Mutating a nanobody against the C-terminal domain of Spo0A

The target is the C-terminal domain of a Spo0A sporulation initiation protein from a Clostridiales bacterium. The site spans target Glu91 to Lys127, where helices and loops present hydrophobic side chains among charged ones.

Target sequence: MNEKELFHMRKIIKLTLIKIGIRCDLIGFVYLCYAVELVILDPELSFHLCKELYVKIGEKFNVAKTSSIERSIRHAIDIAQVEKNFLILNEMFGSLLYSINDKPTSGELIRLVAEYYRLGLYKEQLKIN

Starting nanobody (VHH): QVQLVESGGGLVQAGGSLRLSCAASGRIFDDARLGWFRQAQGKEREFVATIHLSTGRLYYTNSVKGRFTISRDDATNTVYLQMNSLKPEDTAIYYCAAIEFYRDRENGERILLVYWGQGTQVTVSS

In silico complex, binder last:
Amino acid sequence: MNEKELFHMRKIIKLTLIKIGIRCDLIGFVYLCYAVELVILDPELSFHLCKELYVKIGEKFNVAKTSSIERSIRHAIDIAQVEKNFLILNEMFGSLLYSINDKPTSGELIRLVAEYYRLGLYKEQLKIN
Amino acid sequence: QVQLVESGGGLVQAGGSLRLSCAASGRIFDDARLGWFRQAQGKEREFVATIHLSTGRLYYTNSVKGRFTISRDDATNTVYLQMNSLKPEDTAIYYCAAIEFYRDRENGERILLVYWGQGTQVTVSS
């Protein structure tokens, strides 16, 4: 993947997380952006958070403990739940995944954003039927 | 288990029209998306159009807007893609797809599933 393609992918990831309601001023947002990038490039990483994915994030951002990365991501998700809810995920994917009091795990959110990108769903132009 | 069968592909001249059909069998949840993706030779599979079953909302990629129409026949569980004003760049294998979720048995996490049809060739000659 060349530099232009990476820049485009990173922009779409950022815009998607903002659409979902993850605050862009949190360190968990930065970790989520990179986590999603890695999972787009290697989907198996999303099933090995502590052993593989978070280790790579820690190397990138000089974070020694993977538990700190998980806590930062969980914090970002928790704030998004309080300020908004995750019902928009149902609209983005067309499935009723979440009730108003429901929130994704870190792995769920990372995988959902990666799939939204891989399926090209960000290219949608809504037409009301 | 969901099975998707496409039909209606073929050879057509530029400016022409084709109608693709996708017959869905098995259980499909009301909140799923059904739709169409395509893959041109040497390129990655790309989104074309989907319909969100629970709301009936229609979504299109920019390059087909105004030319393609996705629709559903509720009675026959069939999704259609009407393709008008076809261009050579529309040449691809067209895949029907269903996008839905299930819960992982071990941890209860939601997992995205994409079911694919076998594909139908559309060739647009100049």

Residues are numbered sequentially along each chain, not by an antibody scheme. All structures and effects here are computational, so each verdict comes from a prediction rather than an assay. Each mutant is built on and compared with the template, the best design so far.

1. This mutant combines Asp31Asn in CDR1 with Leu58Glu in CDR2. Asp31 grazes target Gly94 and Ser95, while Leu58 forms a backbone hydrogen bond with target Lys127. Computed ranking places the mutant about level with the template, which stays. Asn31 rests against target Ser95 and Leu96, and Glu58 adds a salt bridge to Lys127. The charges complement each other, but exposed salt bridges often contribute little.

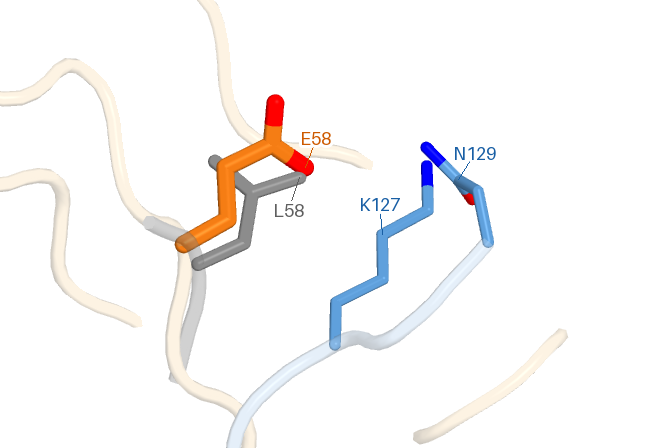
Leu58Glu beside target Lys127 and Asn129, with the old side chain gray, the new one orange and target residues blue. In every panel, a dashed line is a polar contact in that particular model; the description keeps to bonds found in a majority of the models.

2. Leu58Glu is now paired with Arg110Val in CDR3. Arg110 lies against target Leu97 and Tyr98, hydrogen-bonds to the Leu97 backbone and forms salt bridges with target Asp102 and Glu108. The pair appears beneficial to predicted binding, and both mutations enter the template. Glu58 again pairs with Lys127, while Val110 keeps the hydrophobic contacts but gives up the salt bridges. Binder Asp31 and Asn62 gain hydrogen bonds to target Ser95 and Gln125, so small adjustments elsewhere may explain the gain.

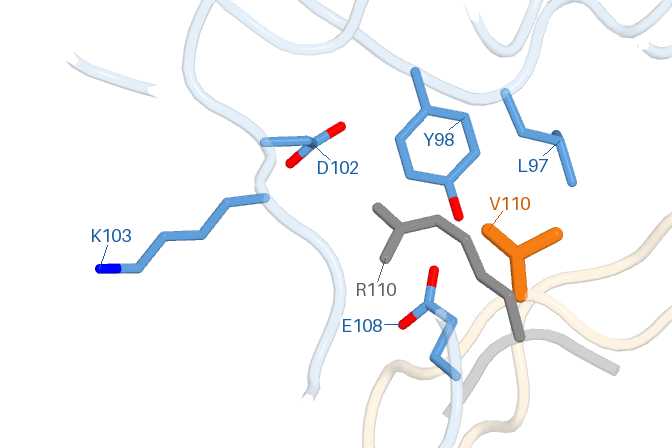
Arg110Val near target Leu97, Tyr98, Asp102 and Glu108.

3. His52Phe in CDR2 accompanies Val110Arg. His52 hydrogen-bonds to the backbone of target Gly94 and touches Leu96, and Val110 sits against target Leu97 and Tyr98. Carrying these mutations, the binder forms a weaker predicted interaction than the template does. Arg110 recovers its salt bridges, but Phe52 merely contacts Gly94, and binder Asp31 loses its hydrogen bonds to that loop. Removing histidine's polar ring may unsettle this region.

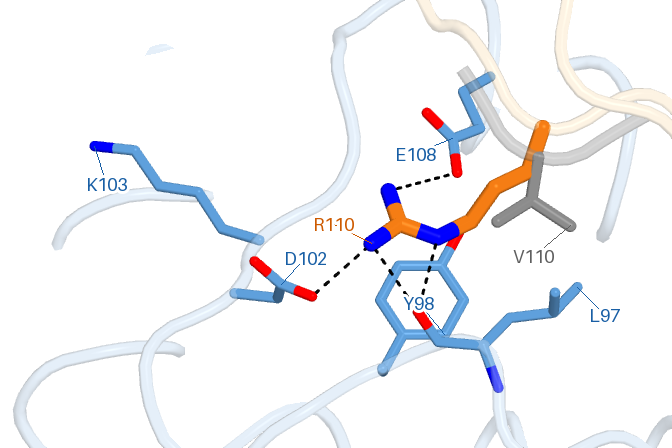
Val110Arg near target Leu97, Tyr98, Asp102 and Glu108.

4. Tyr102Met and Arg103His alter neighboring CDR3 residues. Tyr102 only brushes target Leu97, whereas Arg103 bonds to its backbone and pairs with target Asp102. The modelled mutant ranks far below the template. No reliable binding arrangement emerges. Shorter and mostly uncharged, histidine is probably a poor substitute for arginine here, though the methionine may also contribute.

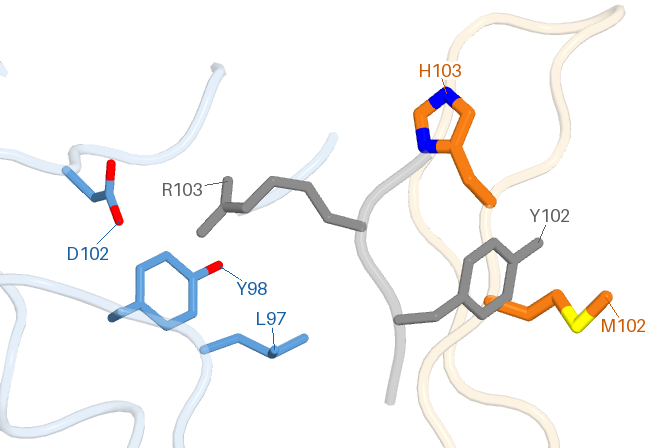
Tyr102Met and Arg103His laid onto the template's pose, near target Leu97, Tyr98 and Asp102.

5. His52Val and Val110Lys replace the histidine bonded to target Gly94 and the valine against target Leu97 and Tyr98. The combination appears detrimental to computed binding. Lys110 keeps those contacts but forms no salt bridge. Val52 cannot make histidine's side-chain hydrogen bond, and binder Asp31 again loses contacts, which suggests that position 52 helps organize this patch.

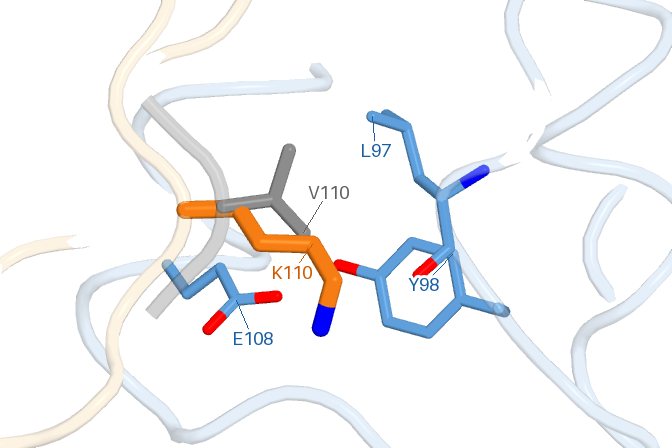
Val110Lys beside target Leu97, Tyr98 and Glu108.

6. Arg33Gly in CDR1 comes with Leu112Val in CDR3. Arg33 bonds to the backbone of target Phe93 and forms a salt bridge with Glu124, while binder Leu112 nestles against target Phe93, Glu115 and Leu119. The mutant's predicted interaction is far weaker than the template's. The binder shifts: Gly33 makes no lasting contact, and Val112 meets target Lys14, Cys24 and Phe29 instead. Trimming both side chains probably removes anchors for the original placement.

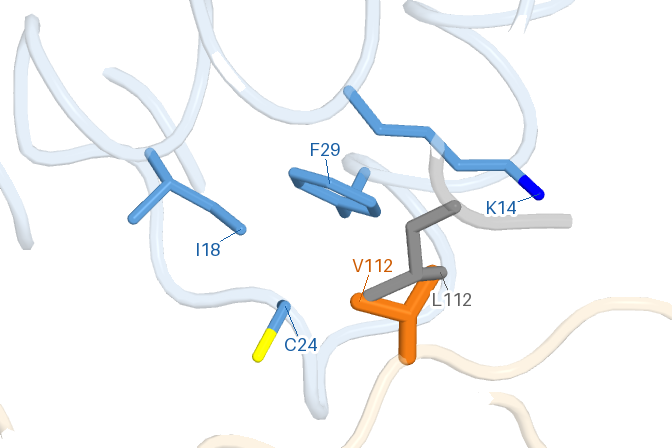
Leu112Val near target Lys14, Ile18, Cys24 and Phe29, with the template laid onto the mutant's pose.

7. Next are Asp31Tyr and Val110Asp. Asp31 hydrogen-bonds to target Ser95 and the Leu96 backbone, and Val110 covers target Leu97 and Tyr98. Prediction places this mutant well beneath the template, a large drop. Its position on the target is uncertain. Tyrosine may crowd the loop, and aspartate would bring negative charge toward target Asp102 and Glu108.

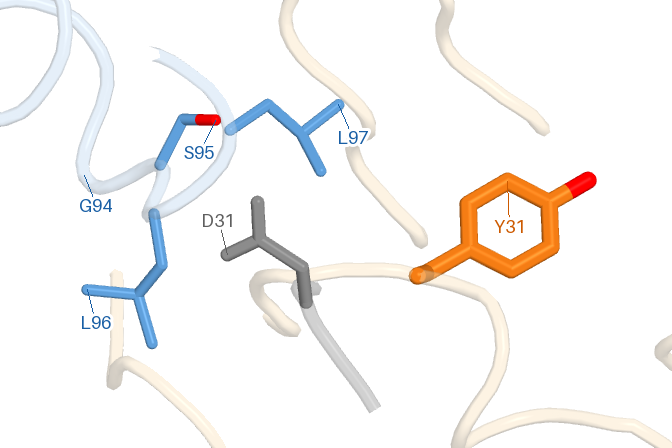
Asp31Tyr laid onto the template's pose, near target Gly94, Ser95, Leu96 and Leu97.

8. Arg33Tyr is combined with Arg57Lys in CDR2. Arg33 links the target's Phe93 backbone and Glu124, and Arg57 leans on target Leu126. Together they appear severely detrimental to predicted binding. The model finds no convincing placement. Lysine preserves a positive charge, whereas tyrosine cannot form the Glu124 salt bridge, making position 33 the likelier cause.

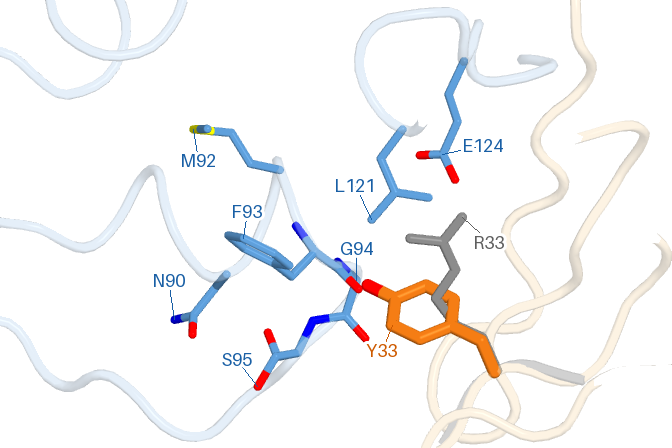
Arg33Tyr laid onto the template's pose, near target Met92, Phe93, Gly94, Leu121 and Glu124.

9. Tyr102Asp and Gly108Asp add two acids to CDR3. Tyr102 skims target Leu97, and Gly108 has no consistent contact. With these mutations, the modelled interaction is weaker than the template's. Binder Asp102 makes no stable contact, and Asp108 just reaches target Thr105 and Glu108. The acidic surface nearby may repel them, or losing glycine may restrict the loop.

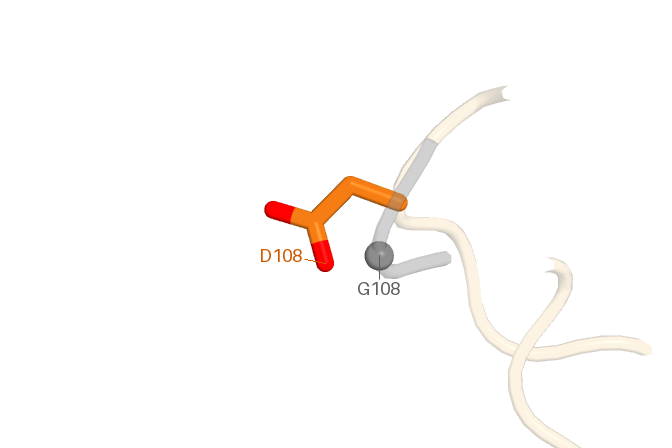
Gly108Asp, with no target residue close enough to be drawn.

10. Phe101Leu in CDR3 joins Val110Arg. Phe101 contacts target Phe93 and Ser95, and Val110 contacts target Leu97 and Tyr98. Computed ranking puts the mutant above the template, and both mutations are carried forward. Leu101 extends its contacts to Leu97 and Tyr98, Arg110 restores the salt bridges to target Asp102 and Glu108, and binder Ala32 gains a backbone hydrogen bond with target Gly94. Flexible leucine may fit this hydrophobic patch better than a rigid ring.

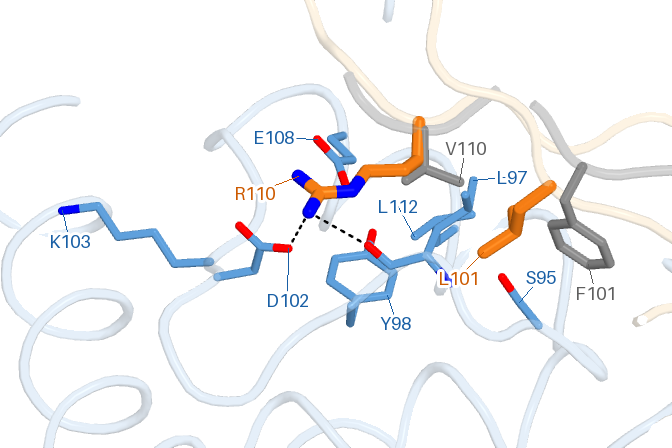
Phe101Leu and Val110Arg among target Ser95, Leu97, Tyr98, Asp102 and Glu108.

11. Tyr59Gln in CDR2 accompanies Leu112Arg. Tyr59 hydrogen-bonds to target Glu91 and lies along Glu124, Gln125 and Leu126, while binder Leu112 touches target Phe93 and Glu115. The pair appears highly damaging to predicted binding. No dependable complex is modelled. Glutamine removes a broad aromatic surface and arginine puts charge against Phe93, so either could be responsible.

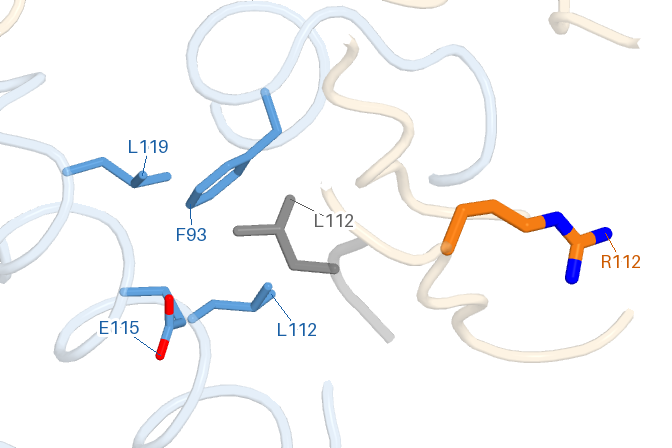
Leu112Arg laid onto the template's pose, near target Phe93, Leu112, Glu115 and Leu119.

12. Arg57Leu is paired with Leu112Phe. Arg57 now forms a salt bridge with target Glu91 and touches Leu126, and binder Leu112 meets target Phe93 and Glu115. The mutant's predicted interaction roughly matches that of the template, which is retained. Leu57 keeps only the Leu126 contact, while Phe112 adds one with the target's own Leu112. Either both changes are tolerated, or extra hydrophobic packing offsets the lost salt bridge.

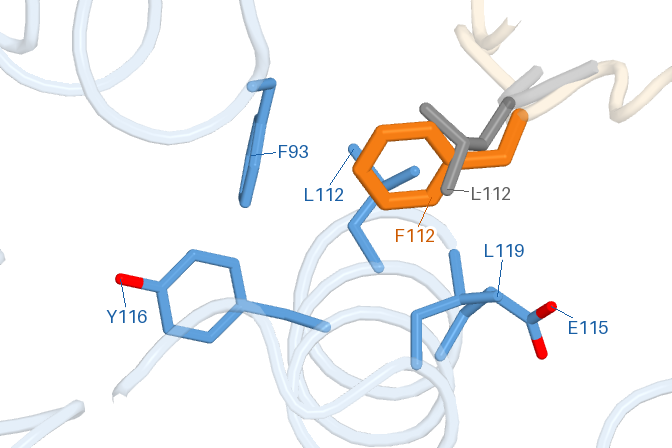
Leu112Phe among target Phe93, Leu112, Glu115, Tyr116 and Leu119.

13. Leu101Phe comes with Arg110Lys. Leu101 spans target Phe93, Ser95, Leu97 and Tyr98, and Arg110 engages both target Asp102 and Glu108. In the predictions, this mutant falls far below the template. Phe101 trades Tyr98 for target Leu112. Lys110 still pairs with Asp102 but loses the Glu108 salt bridge and the Leu97 backbone bond. Lysine's single amino group probably cannot serve as many partners as arginine's guanidinium, although the ring at 101 may share the blame.

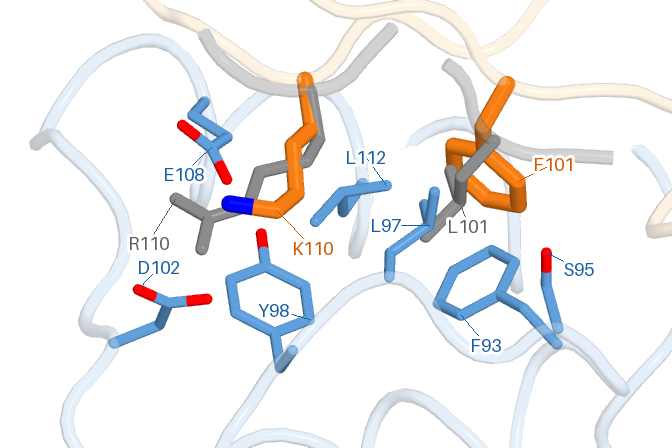
Leu101Phe and Arg110Lys near target Phe93, Leu97, Tyr98, Asp102 and Glu108.

14. Tyr59Phe and Tyr102Asp replace one tyrosine bonded to target Glu91 and another at the fringe of target Leu97. The mutations appear unfavorable for modelled binding. Phe59 keeps the ring contacts but lacks the hydroxyl for Glu91, and binder Asp102 hardly engages the target. The lost hydrogen bond may matter, as may the added acid, which also features in mutant 9.

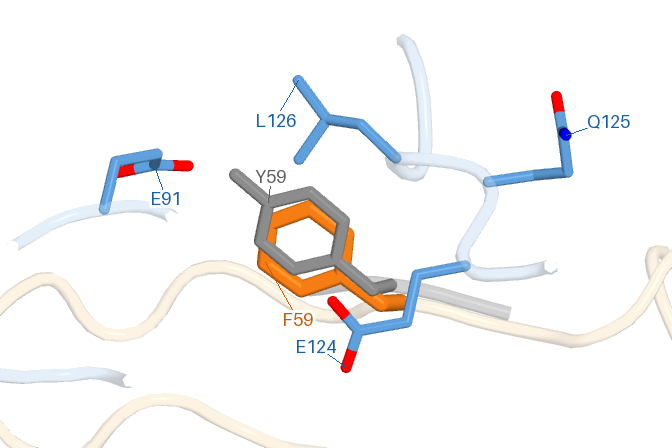
Tyr59Phe beside target Glu91, Glu124, Gln125 and Leu126.

15. His52Ile is combined with Leu101Phe. His52 now bonds to the backbone of target Glu91, and Leu101 occupies the patch between target Phe93 and Tyr98. Carrying both, the binder forms a weaker computed interaction than the template. Ile52 touches only Gly94, and Phe101 again misses Tyr98. Both losses echo earlier mutants, but their effects cannot be separated.

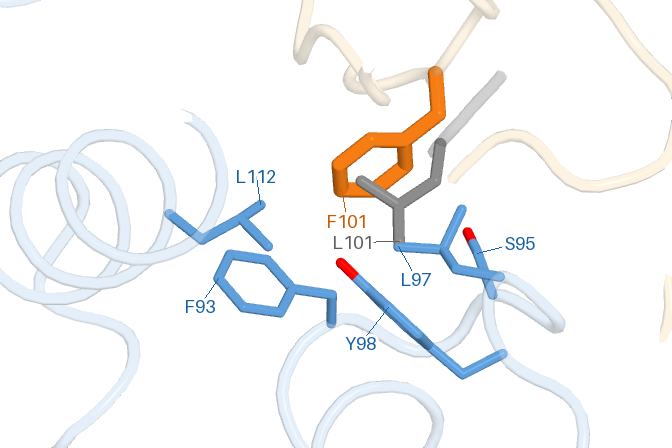
Leu101Phe among target Phe93, Ser95, Leu97, Tyr98 and Leu112.

The best design is mutant 10, which is predicted to bind far better than the starting nanobody, with a confidently modelled interface. Because position 110 returns to arginine, it differs from the start only by Leu58Glu and Phe101Leu.

Final sequence: QVQLVESGGGLVQAGGSLRLSCAASGRIFDDARLGWFRQAQGKEREFVATIHLSTGREYYTNSVKGRFTISRDDATNTVYLQMNSLKPEDTAIYYCAAIELYRDRENGERILLVYWGQGTQVTVSS

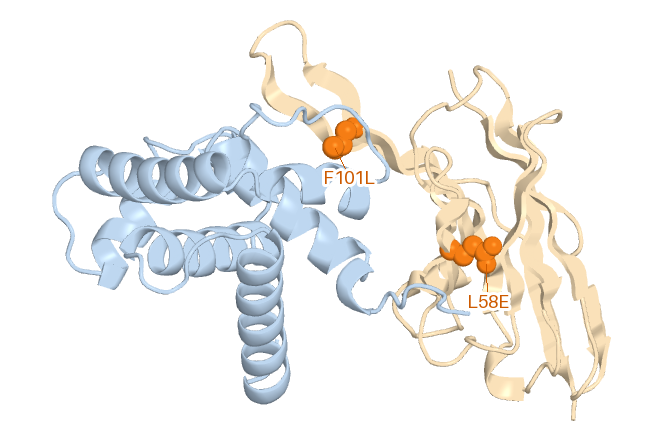
The final complex, with the target pale blue, the binder pale orange and side chains that differ from the start shown as orange spheres.

Since mutations come in pairs, preferences at single positions remain inferences. The predictions favor hydrophobic cover for the target's Phe93, Leu97 and Tyr98 patch, with leucine at binder position 101 and leucine or phenylalanine at 112. Binder Phe37, Val114 and Trp116, all untested, cover target Leu119. Around this core, they favor binder Arg33 facing target Glu124, and Arg103 and Arg110 facing the acidic patch of target Asp102 and Glu108, although valine also serves at 110. Binder His52 and Tyr59 supply rings that can hydrogen-bond, and Glu58 complements target Lys127.

The predictions disfavor mutants that replace Arg33, put purely hydrophobic residues at 52, lose the tyrosine at 59, shrink or charge position 112, or add acids to CDR3 near the target's own.